# Mutations in a nanobody directed at a SnoaL-like protein

The target is a bacterial SnoaL-like domain-containing protein.

Target sequence: MSMENQKDITLQFNEAITNQDIDGLAVLMTDDHVFIDSANTEFRGKDKALQAWQGFFEAFPEYKNVFDQVEAKTDTVVILGHSICPSNKELDGPAIWTAKVEGDKLAEWRVYEDTSENRKKLGIAG

Starting nanobody, numbered sequentially along the chain: QVQLQESGGGLVQAGGSLRLSCAVSGSISSFLNVGWYRQAPGKQREFVASIYSSGRTLYRDSVKGRFTISRDNAKNTVYLQMNSLKPEDTAVYYCNARLRPSSDTRAGERYWGQGTQVTVSS

The two are predicted to dock like this:
Amino acid sequence: MSMENQKDITLQFNEAITNQDIDGLAVLMTDDHVFIDSANTEFRGKDKALQAWQGFFEAFPEYKNVFDQVEAKTDTVVILGHSICPSNKELDGPAIWTAKVEGDKLAEWRVYEDTSENRKKLGIAG
Amino acid sequence: QVQLQESGGGLVQAGGSLRLSCAVSGSISSFLNVGWYRQAPGKQREFVASIYSSGRTLYRDSVKGRFTISRDNAKNTVYLQMNSLKPEDTAVYYCNARLRPSSDTRAGERYWGQGTQVTVSS
């Protein structure tokens, strides 16, 4: 698995989120996919993750992610950026994401608050 | 009102090609994504391909390498080039678009075309 391929799959997944493309997300997930939100809530399995995204898109139709930096490491893609959601201040600001890619699909999508503690855990400078 | 009109379906021998078109009556920049779905008799409608406003594309696994989705912004048209067609590709193909959120639209709102029949004979 090339690092560029891992980045491409991760960018495709983010595009599907921003485009509210439930069926696109489903194509990009492994069957045992795990979504972990910034509160460490886990949605295990493709069906549970998709239900979470469907509810999220219905609640926050203006939500989008902006990736500022994308770096593929050995088994994880780390993304620095921010989310845009004017109607909800807690969803409007800096964020860190990680993705784990297996083959041509995402096995894990995880959101972290952009804090110095999380940057240190994830090996991110600054 | 947004209208989507498909064309280009027909009968083709296995291994052949078809090009589907989806003409969009509104500005194509008003959409988050435009894509293709298909439905065979007695089956649920299934995702085939999407193209996003960024130009990125996405395909169901069974059509990767055979189908290509593209768009022509000047003509407000999305295309699906279907090569190496198989009998299992036989279905009614629907164009679908999801609008950008606005004061008049909500998440999950989708617009569908009337469908165009693709029949692949063995």

All structures and effects on binding are computed, not measured.

## 1. Binder positions 50 and 56

With serine 50 to tyrosine and arginine 56 to lysine in place, the binder is predicted to underperform the baseline, here the starting design. In the baseline's CDR2, Ser50 hydrogen-bonds to target Asp21 and Arg56 rests against target Glu15. The variant cannot be placed reliably. Tyrosine may be too large for the serine's site, but the two effects are not separable.

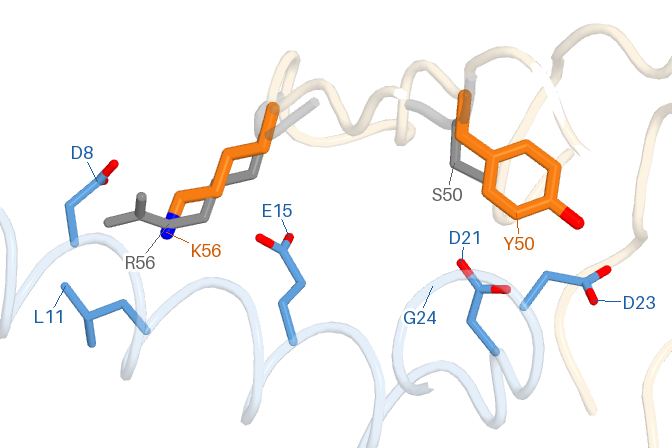
Serine 50 to tyrosine and arginine 56 to lysine near target Glu15 and Asp21, with old side chains gray, new ones orange and target residues blue. These views use one predicted model apiece and draw its polar contacts as dashes; a bond that most other predictions lack is treated as absent in the text.

## 2. Binder position 104

The predicted outcome for aspartate 104 to tryptophan, relative to the baseline, is a loss. This CDR3 aspartate has no stable contact with the target, and the variant's position is uncertain, so the contacts offer no explanation.

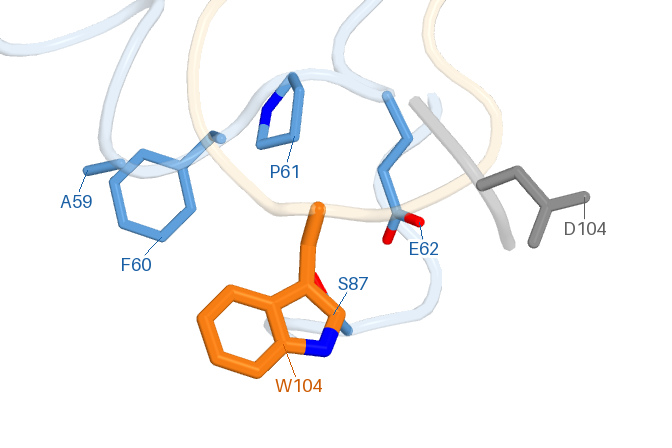
Aspartate 104 to tryptophan, overlaid on the baseline pose near target Phe60, Pro61 and Glu62.

## 3. Binder positions 58 and 101

The variant combining leucine 58 to phenylalanine with proline 101 to arginine probably binds worse than the baseline, by prediction. Leu58 in CDR2 lies against target Gly24 and Leu28, and Pro101 in CDR3 against target Pro61. Both replacements are larger, and no dependable binding geometry emerges to show how they fit.

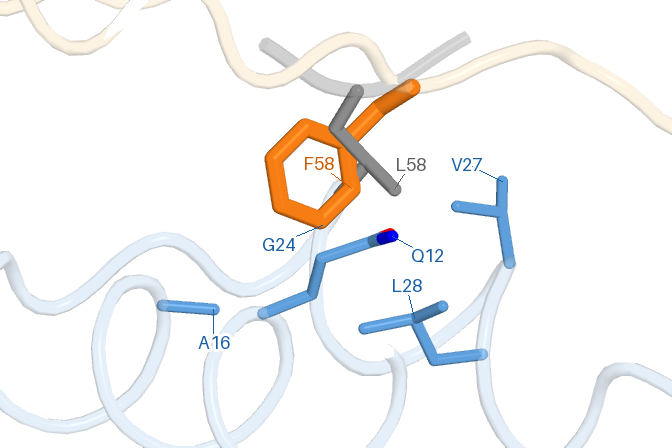
Leucine 58 to phenylalanine with target Gln12, Ala16, Gly24, Val27 and Leu28.

## 4. Binder position 50

According to the prediction, serine 50 to isoleucine makes the binder worse than the baseline at holding the target. Isoleucine cannot form the serine's hydrogen bond to target Asp21, and the modelled placement becomes unreliable. Together with the tyrosine in variant 1, this suggests little tolerance for bulk beside that carboxylate.

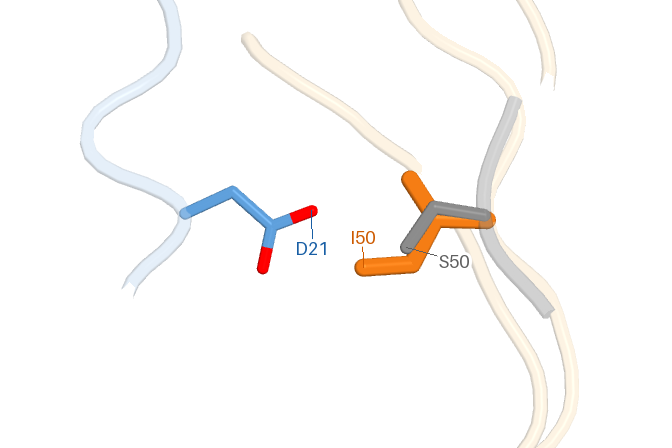
Serine 50 to isoleucine, overlaid on the baseline pose beside target Asp21.

## 5. Binder positions 32, 58 and 101

The binder is modified by leucine 32 to asparagine, leucine 58 to phenylalanine and proline 101 to arginine, and its predicted affinity rises sharply. This variant becomes the baseline.

In CDR1, Asn32 hydrogen-bonds to target Asn19, which leucine merely touched. Phe58 keeps the contacts with target Gly24 and Leu28 and extends across Gln12, Ala16 and Val27, a largely nonpolar helical surface suited to a flat ring. Arg101 hydrogen-bonds to the backbone of target Pro61 and meets Glu62 and Lys64, the latter a nearby like charge. The binder's Thr57 gains a backbone hydrogen bond to target Gln12, while its Arg98 stops resting against target Gln20.

Only Asn32 distinguishes this variant from variant 3, so it makes the difference in this background, plausibly by pairing amide with amide. Its effect without the other two mutations is untested.

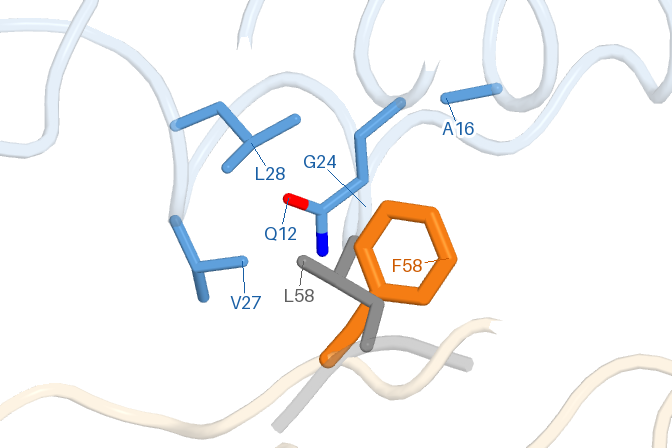
Leucine 58 to phenylalanine alongside target Gln12, Ala16, Gly24, Val27 and Leu28.

## 6. Binder positions 54, 101 and 104

With serine 54 to tyrosine, arginine 101 to isoleucine and aspartate 104 to histidine in place, the binder is predicted to fall far below the baseline. The mutations remove the side chains that hydrogen-bond to target Glu15 (Ser54, in CDR2) and the target's Pro61 backbone (Arg101); the binder's Asp104 has no regular partner. The complex is poorly defined, and no single mutation can be blamed.

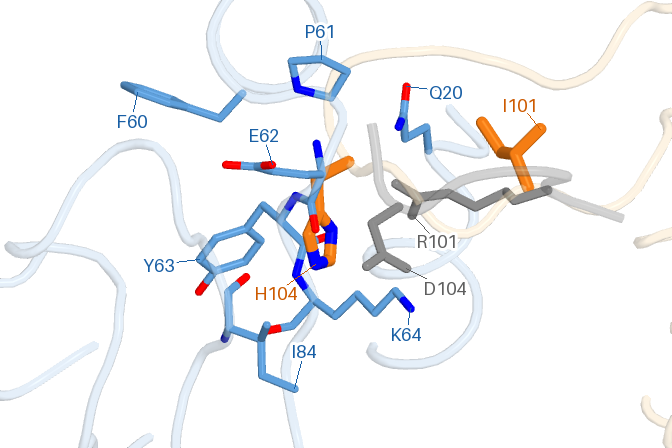
Arginine 101 to isoleucine and aspartate 104 to histidine, overlaid on the baseline pose near target Gln20, Pro61, Glu62 and Lys64.

## 7. Binder positions 57 and 58

For threonine 57 to tyrosine with phenylalanine 58 to tyrosine, the computed outcome against the baseline is a large loss. Thr57 bonds to target Gln12 through its backbone, and Phe58 covers the adjoining helical surface. Added bulk and a ring hydroxyl could disturb this stretch of CDR2, although the variant's placement is too uncertain to tell.

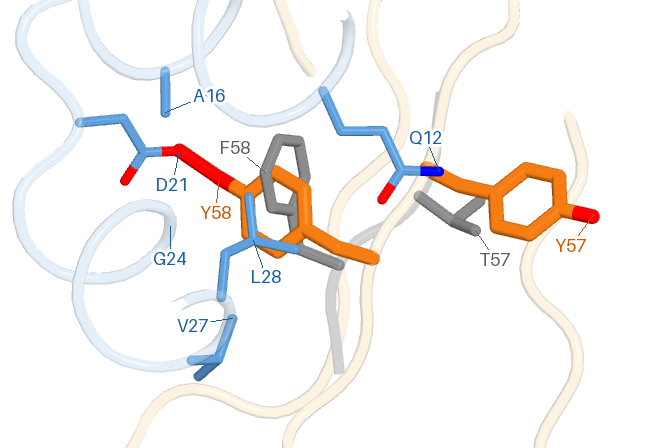
Threonine 57 to tyrosine and phenylalanine 58 to tyrosine near target Gln12, Ala16, Val27 and Leu28.

## 8. Binder positions 54 and 101

The variant carrying serine 54 to leucine and arginine 101 to methionine is expected to bind much worse than the baseline. The binder shifts on the target. Leu54 contacts target Asp23 and forms a backbone hydrogen bond to it, replacing the serine's bond to target Glu15. Met101 lies against target Asn19 instead of the Pro61 loop.

The binder's Arg98 regains its close fit with target Gln20, but Tyr52, Thr57 and Phe58 lose contacts with target Asn19, Gln12 and Ala16, respectively. As in variant 6, removing both polar side chains may leave the binder less well anchored.

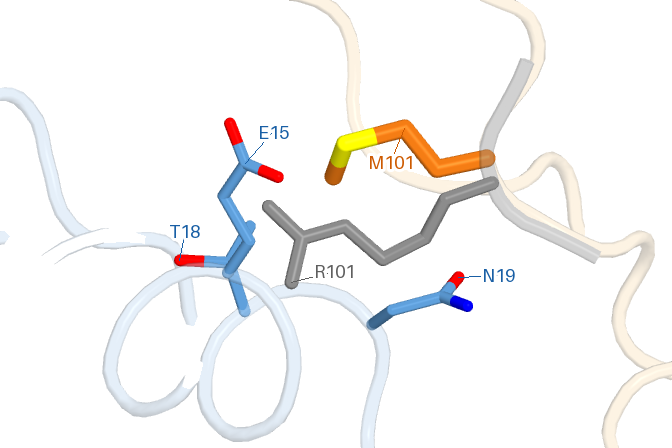
Arginine 101 to methionine near target Glu15, Thr18 and Asn19, with the baseline binder overlaid on the new pose.

## 9. Binder position 104

According to the prediction, aspartate 104 to tryptophan makes the binder far worse than the current baseline at holding the target. As in variant 2, the aspartate has no lasting contact to lose, yet the binder no longer settles into a clear position. An indirect effect on CDR3 shape or charge is possible.

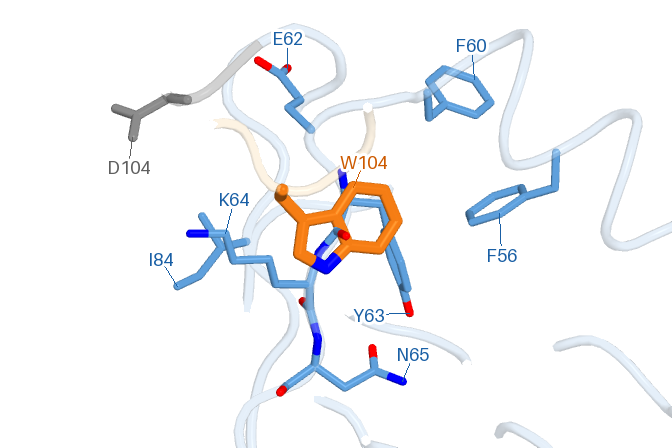
Aspartate 104 to tryptophan, overlaid on the baseline pose near target Phe60, Glu62, Tyr63 and Lys64.

## 10. Binder position 56

The binder is modified by arginine 56 to methionine, and its predicted affinity rises. The mutation joins the baseline. Arg56 had come to lie against target Leu11 and Gln12 and form a salt bridge with Glu15; Met56 instead nestles against Gln12 and Glu15.

The binder's Tyr52 gains contact with target Ala16 and its Arg101 is no longer close to target Lys64, though its Ser54 loses the hydrogen bond to target Glu15. A flexible, uncharged chain along the helix, with these adjustments, appears to outweigh the lost polar contacts.

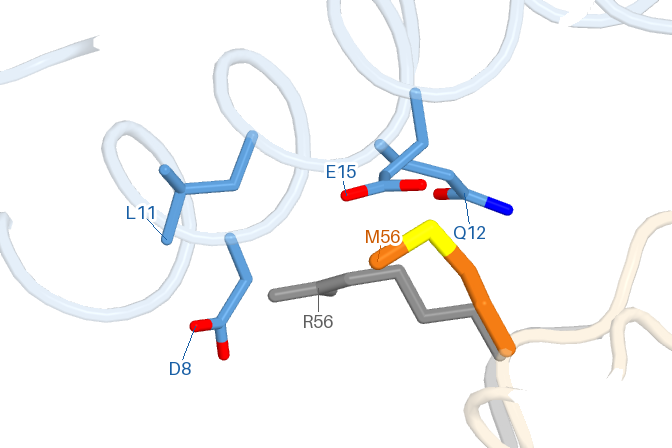
Arginine 56 to methionine with target Asp8, Leu11, Gln12 and Glu15.

## 11. Binder positions 32, 58 and 59

With asparagine 32 to tyrosine, phenylalanine 58 to tyrosine and tyrosine 59 to arginine in place, the binder is predicted to underperform the baseline by a wide margin. Asn32 bonds to target Asn19 and Phe58 spans the helical surface, whereas Tyr59 in CDR2 only grazes target Val27. The new arrangement is unresolved. Losing Asn32 is a plausible contributor, given variant 5, but is not isolated.

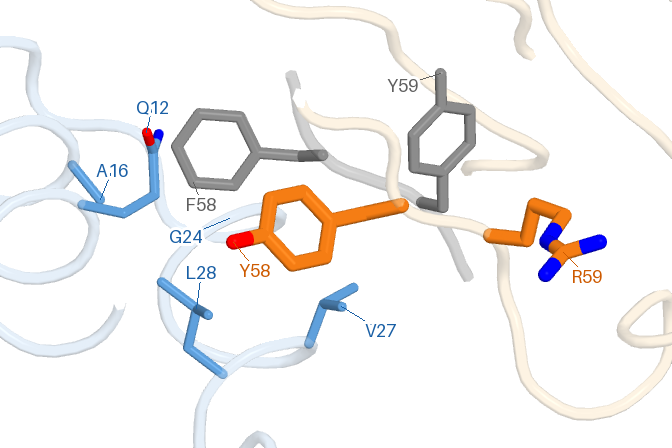
Phenylalanine 58 to tyrosine and tyrosine 59 to arginine near target Gln12, Gly24, Val27 and Leu28.

## 12. Binder positions 58 and 101

Compared with the baseline, the predicted outcome for phenylalanine 58 to tyrosine with arginine 101 to tyrosine is a loss. Tyr58 retains the phenylalanine's contacts and adds a hydrogen bond to the backbone of target Gln12. Tyr101 lies against target Pro61 and Glu62 but lacks the arginine's hydrogen bonds to the target backbone at Thr18 and Pro61. Those missing bonds may be the cause, although every variant with Tyr58 also does worse.

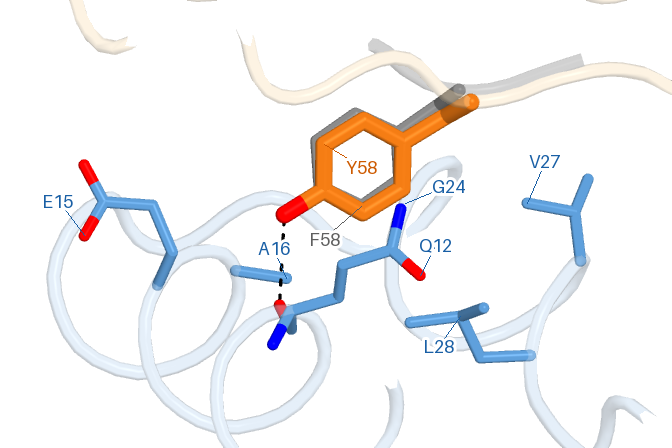
Phenylalanine 58 to tyrosine with target Gln12, Ala16, Gly24, Val27 and Leu28.

## 13. Binder positions 52 and 106

The variant pairing tyrosine 52 to arginine with arginine 106 to alanine is expected to bind far worse than the baseline. Tyr52 in CDR2 touches target Glu15, Ala16, Asn19 and Asp21, and hydrogen-bonds to Asp21. Arg106 in CDR3 contacts target Pro61 and forms a salt bridge with Glu62. With both replaced, no credible placement is found; arginine may be a poor substitute for the ring's broad fit.

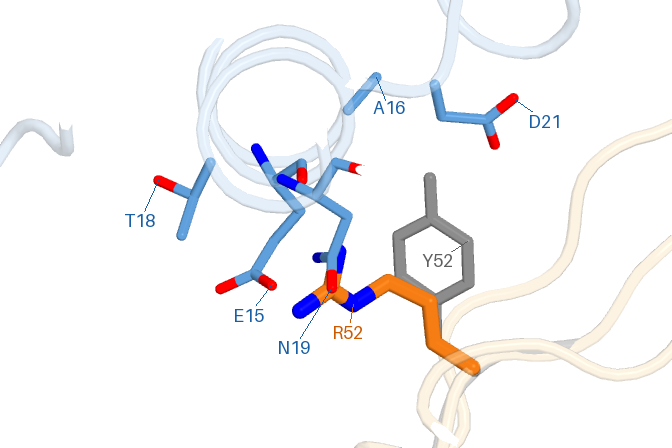
Tyrosine 52 to arginine, overlaid on the baseline pose near target Glu15, Ala16, Asn19 and Asp21.

## 14. Binder position 106

According to the prediction, arginine 106 to glutamine leaves the binder about as good as the baseline at holding the target, and it is not carried forward. Glutamine keeps neither the contact with target Pro61 nor the salt bridge with Glu62. Both therefore appear dispensable, which points to the binder's Tyr52 as the likelier loss in variant 13.

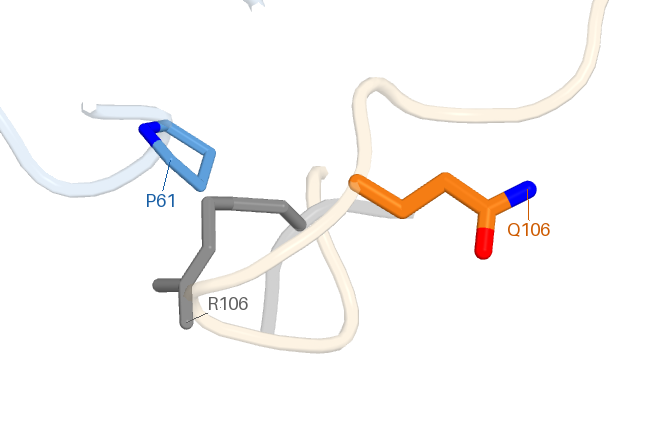
Arginine 106 to glutamine near target Pro61, with the baseline binder overlaid on the new pose.

## 15. Binder positions 59 and 98

The binder is modified by tyrosine 59 to leucine and arginine 98 to leucine, and its predicted affinity falls far below the baseline. Position 59 brushes target Val27 either way. Arg98 in CDR3 lies against target Gln20 and hydrogen-bonds to the backbone of Asn19 and Gln20, whereas Leu98 scarcely reaches Asn19. The binder's Tyr52 also loses contact with target Ala16, and its Arg101 loses the bond to target Thr18. The contacts implicate position 98, though it is not tested alone.

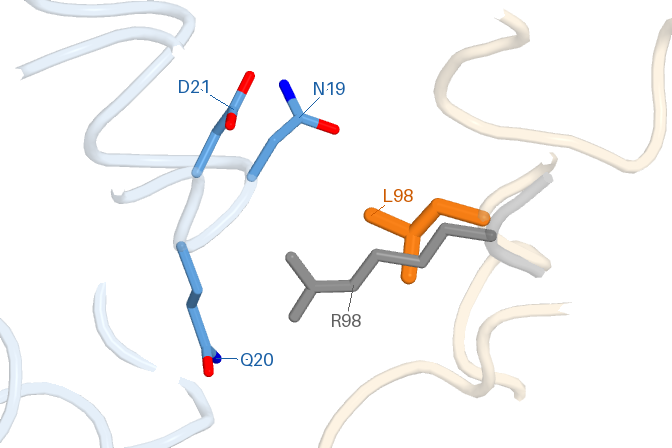
Arginine 98 to leucine with target Asn19, Gln20 and Asp21.

## 16. Binder positions 103 and 106

With serine 103 to glutamate and arginine 106 to lysine in place, the binder is predicted to outperform the baseline, and both mutations are kept. Neither new CDR3 side chain contacts the target consistently; Ser103 did not either, and Arg106's contacts with target Pro61 and Glu62 disappear. The binder's Arg101 exchanges its bond to the target's Thr18 backbone for one to Gln20. The gain may reflect loop repositioning, but the contacts do not clearly explain it.

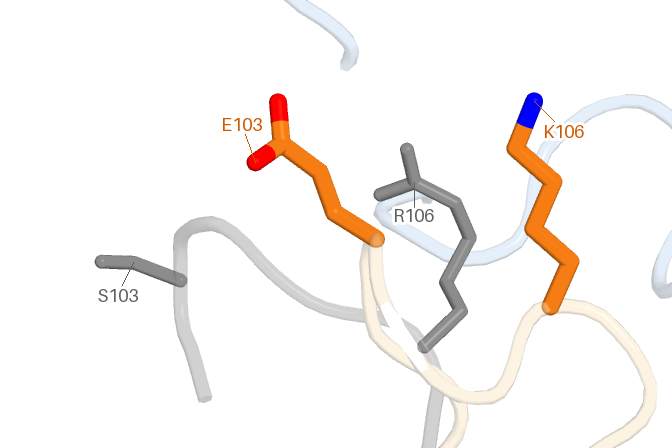
Serine 103 to glutamate and arginine 106 to lysine, with the baseline binder overlaid on the new pose and no target residue near enough to draw.

## Final design and target preferences

Variant 16 is the best design, with a confidently modelled interface and predicted binding far better than the starting nanobody's. Its new residues are Asn32, Met56, Phe58, Arg101, Glu103 and Lys106.

Final sequence: QVQLQESGGGLVQAGGSLRLSCAVSGSISSFNNVGWYRQAPGKQREFVASIYSSGMTFYRDSVKGRFTISRDNAKNTVYLQMNSLKPEDTAVYYCNARLRRSEDTKAGERYWGQGTQVTVSS

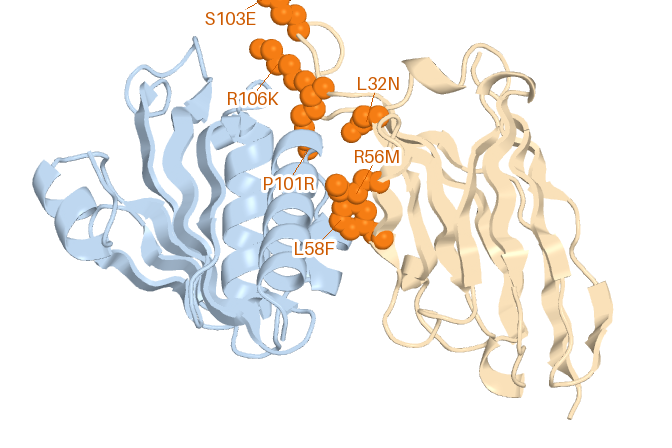
The final complex, with the target pale blue, the binder pale orange and side chains that differ from the start as orange spheres.

On the target's helices, the predictions favor close coverage by uncharged side chains: binder Phe58 across target Gln12, Ala16, Gly24, Val27 and Leu28, and binder Met56 along target Gln12 and Glu15, assisted by the binder's Thr57 backbone. Around target Asn19 to Asp21, they favor hydrogen-bonding groups: an amide at binder position 32, tyrosine at 52, and arginines at 98 and 101. The binder's framework also meets the target, with Tyr37 at Asp23, Phe47 at Asp23 and Val27, and Asp61 at Lys105, though none of these binder residues is varied.

The predictions disfavor a bulky residue at binder position 50 and tryptophan at 104. Replacing the binder's Tyr52, Ser54, Arg98 or Arg101, or introducing Tyr58, also looks unfavorable, but only combinations provide that evidence. Salt bridges from binder positions 56 and 106 appear unnecessary.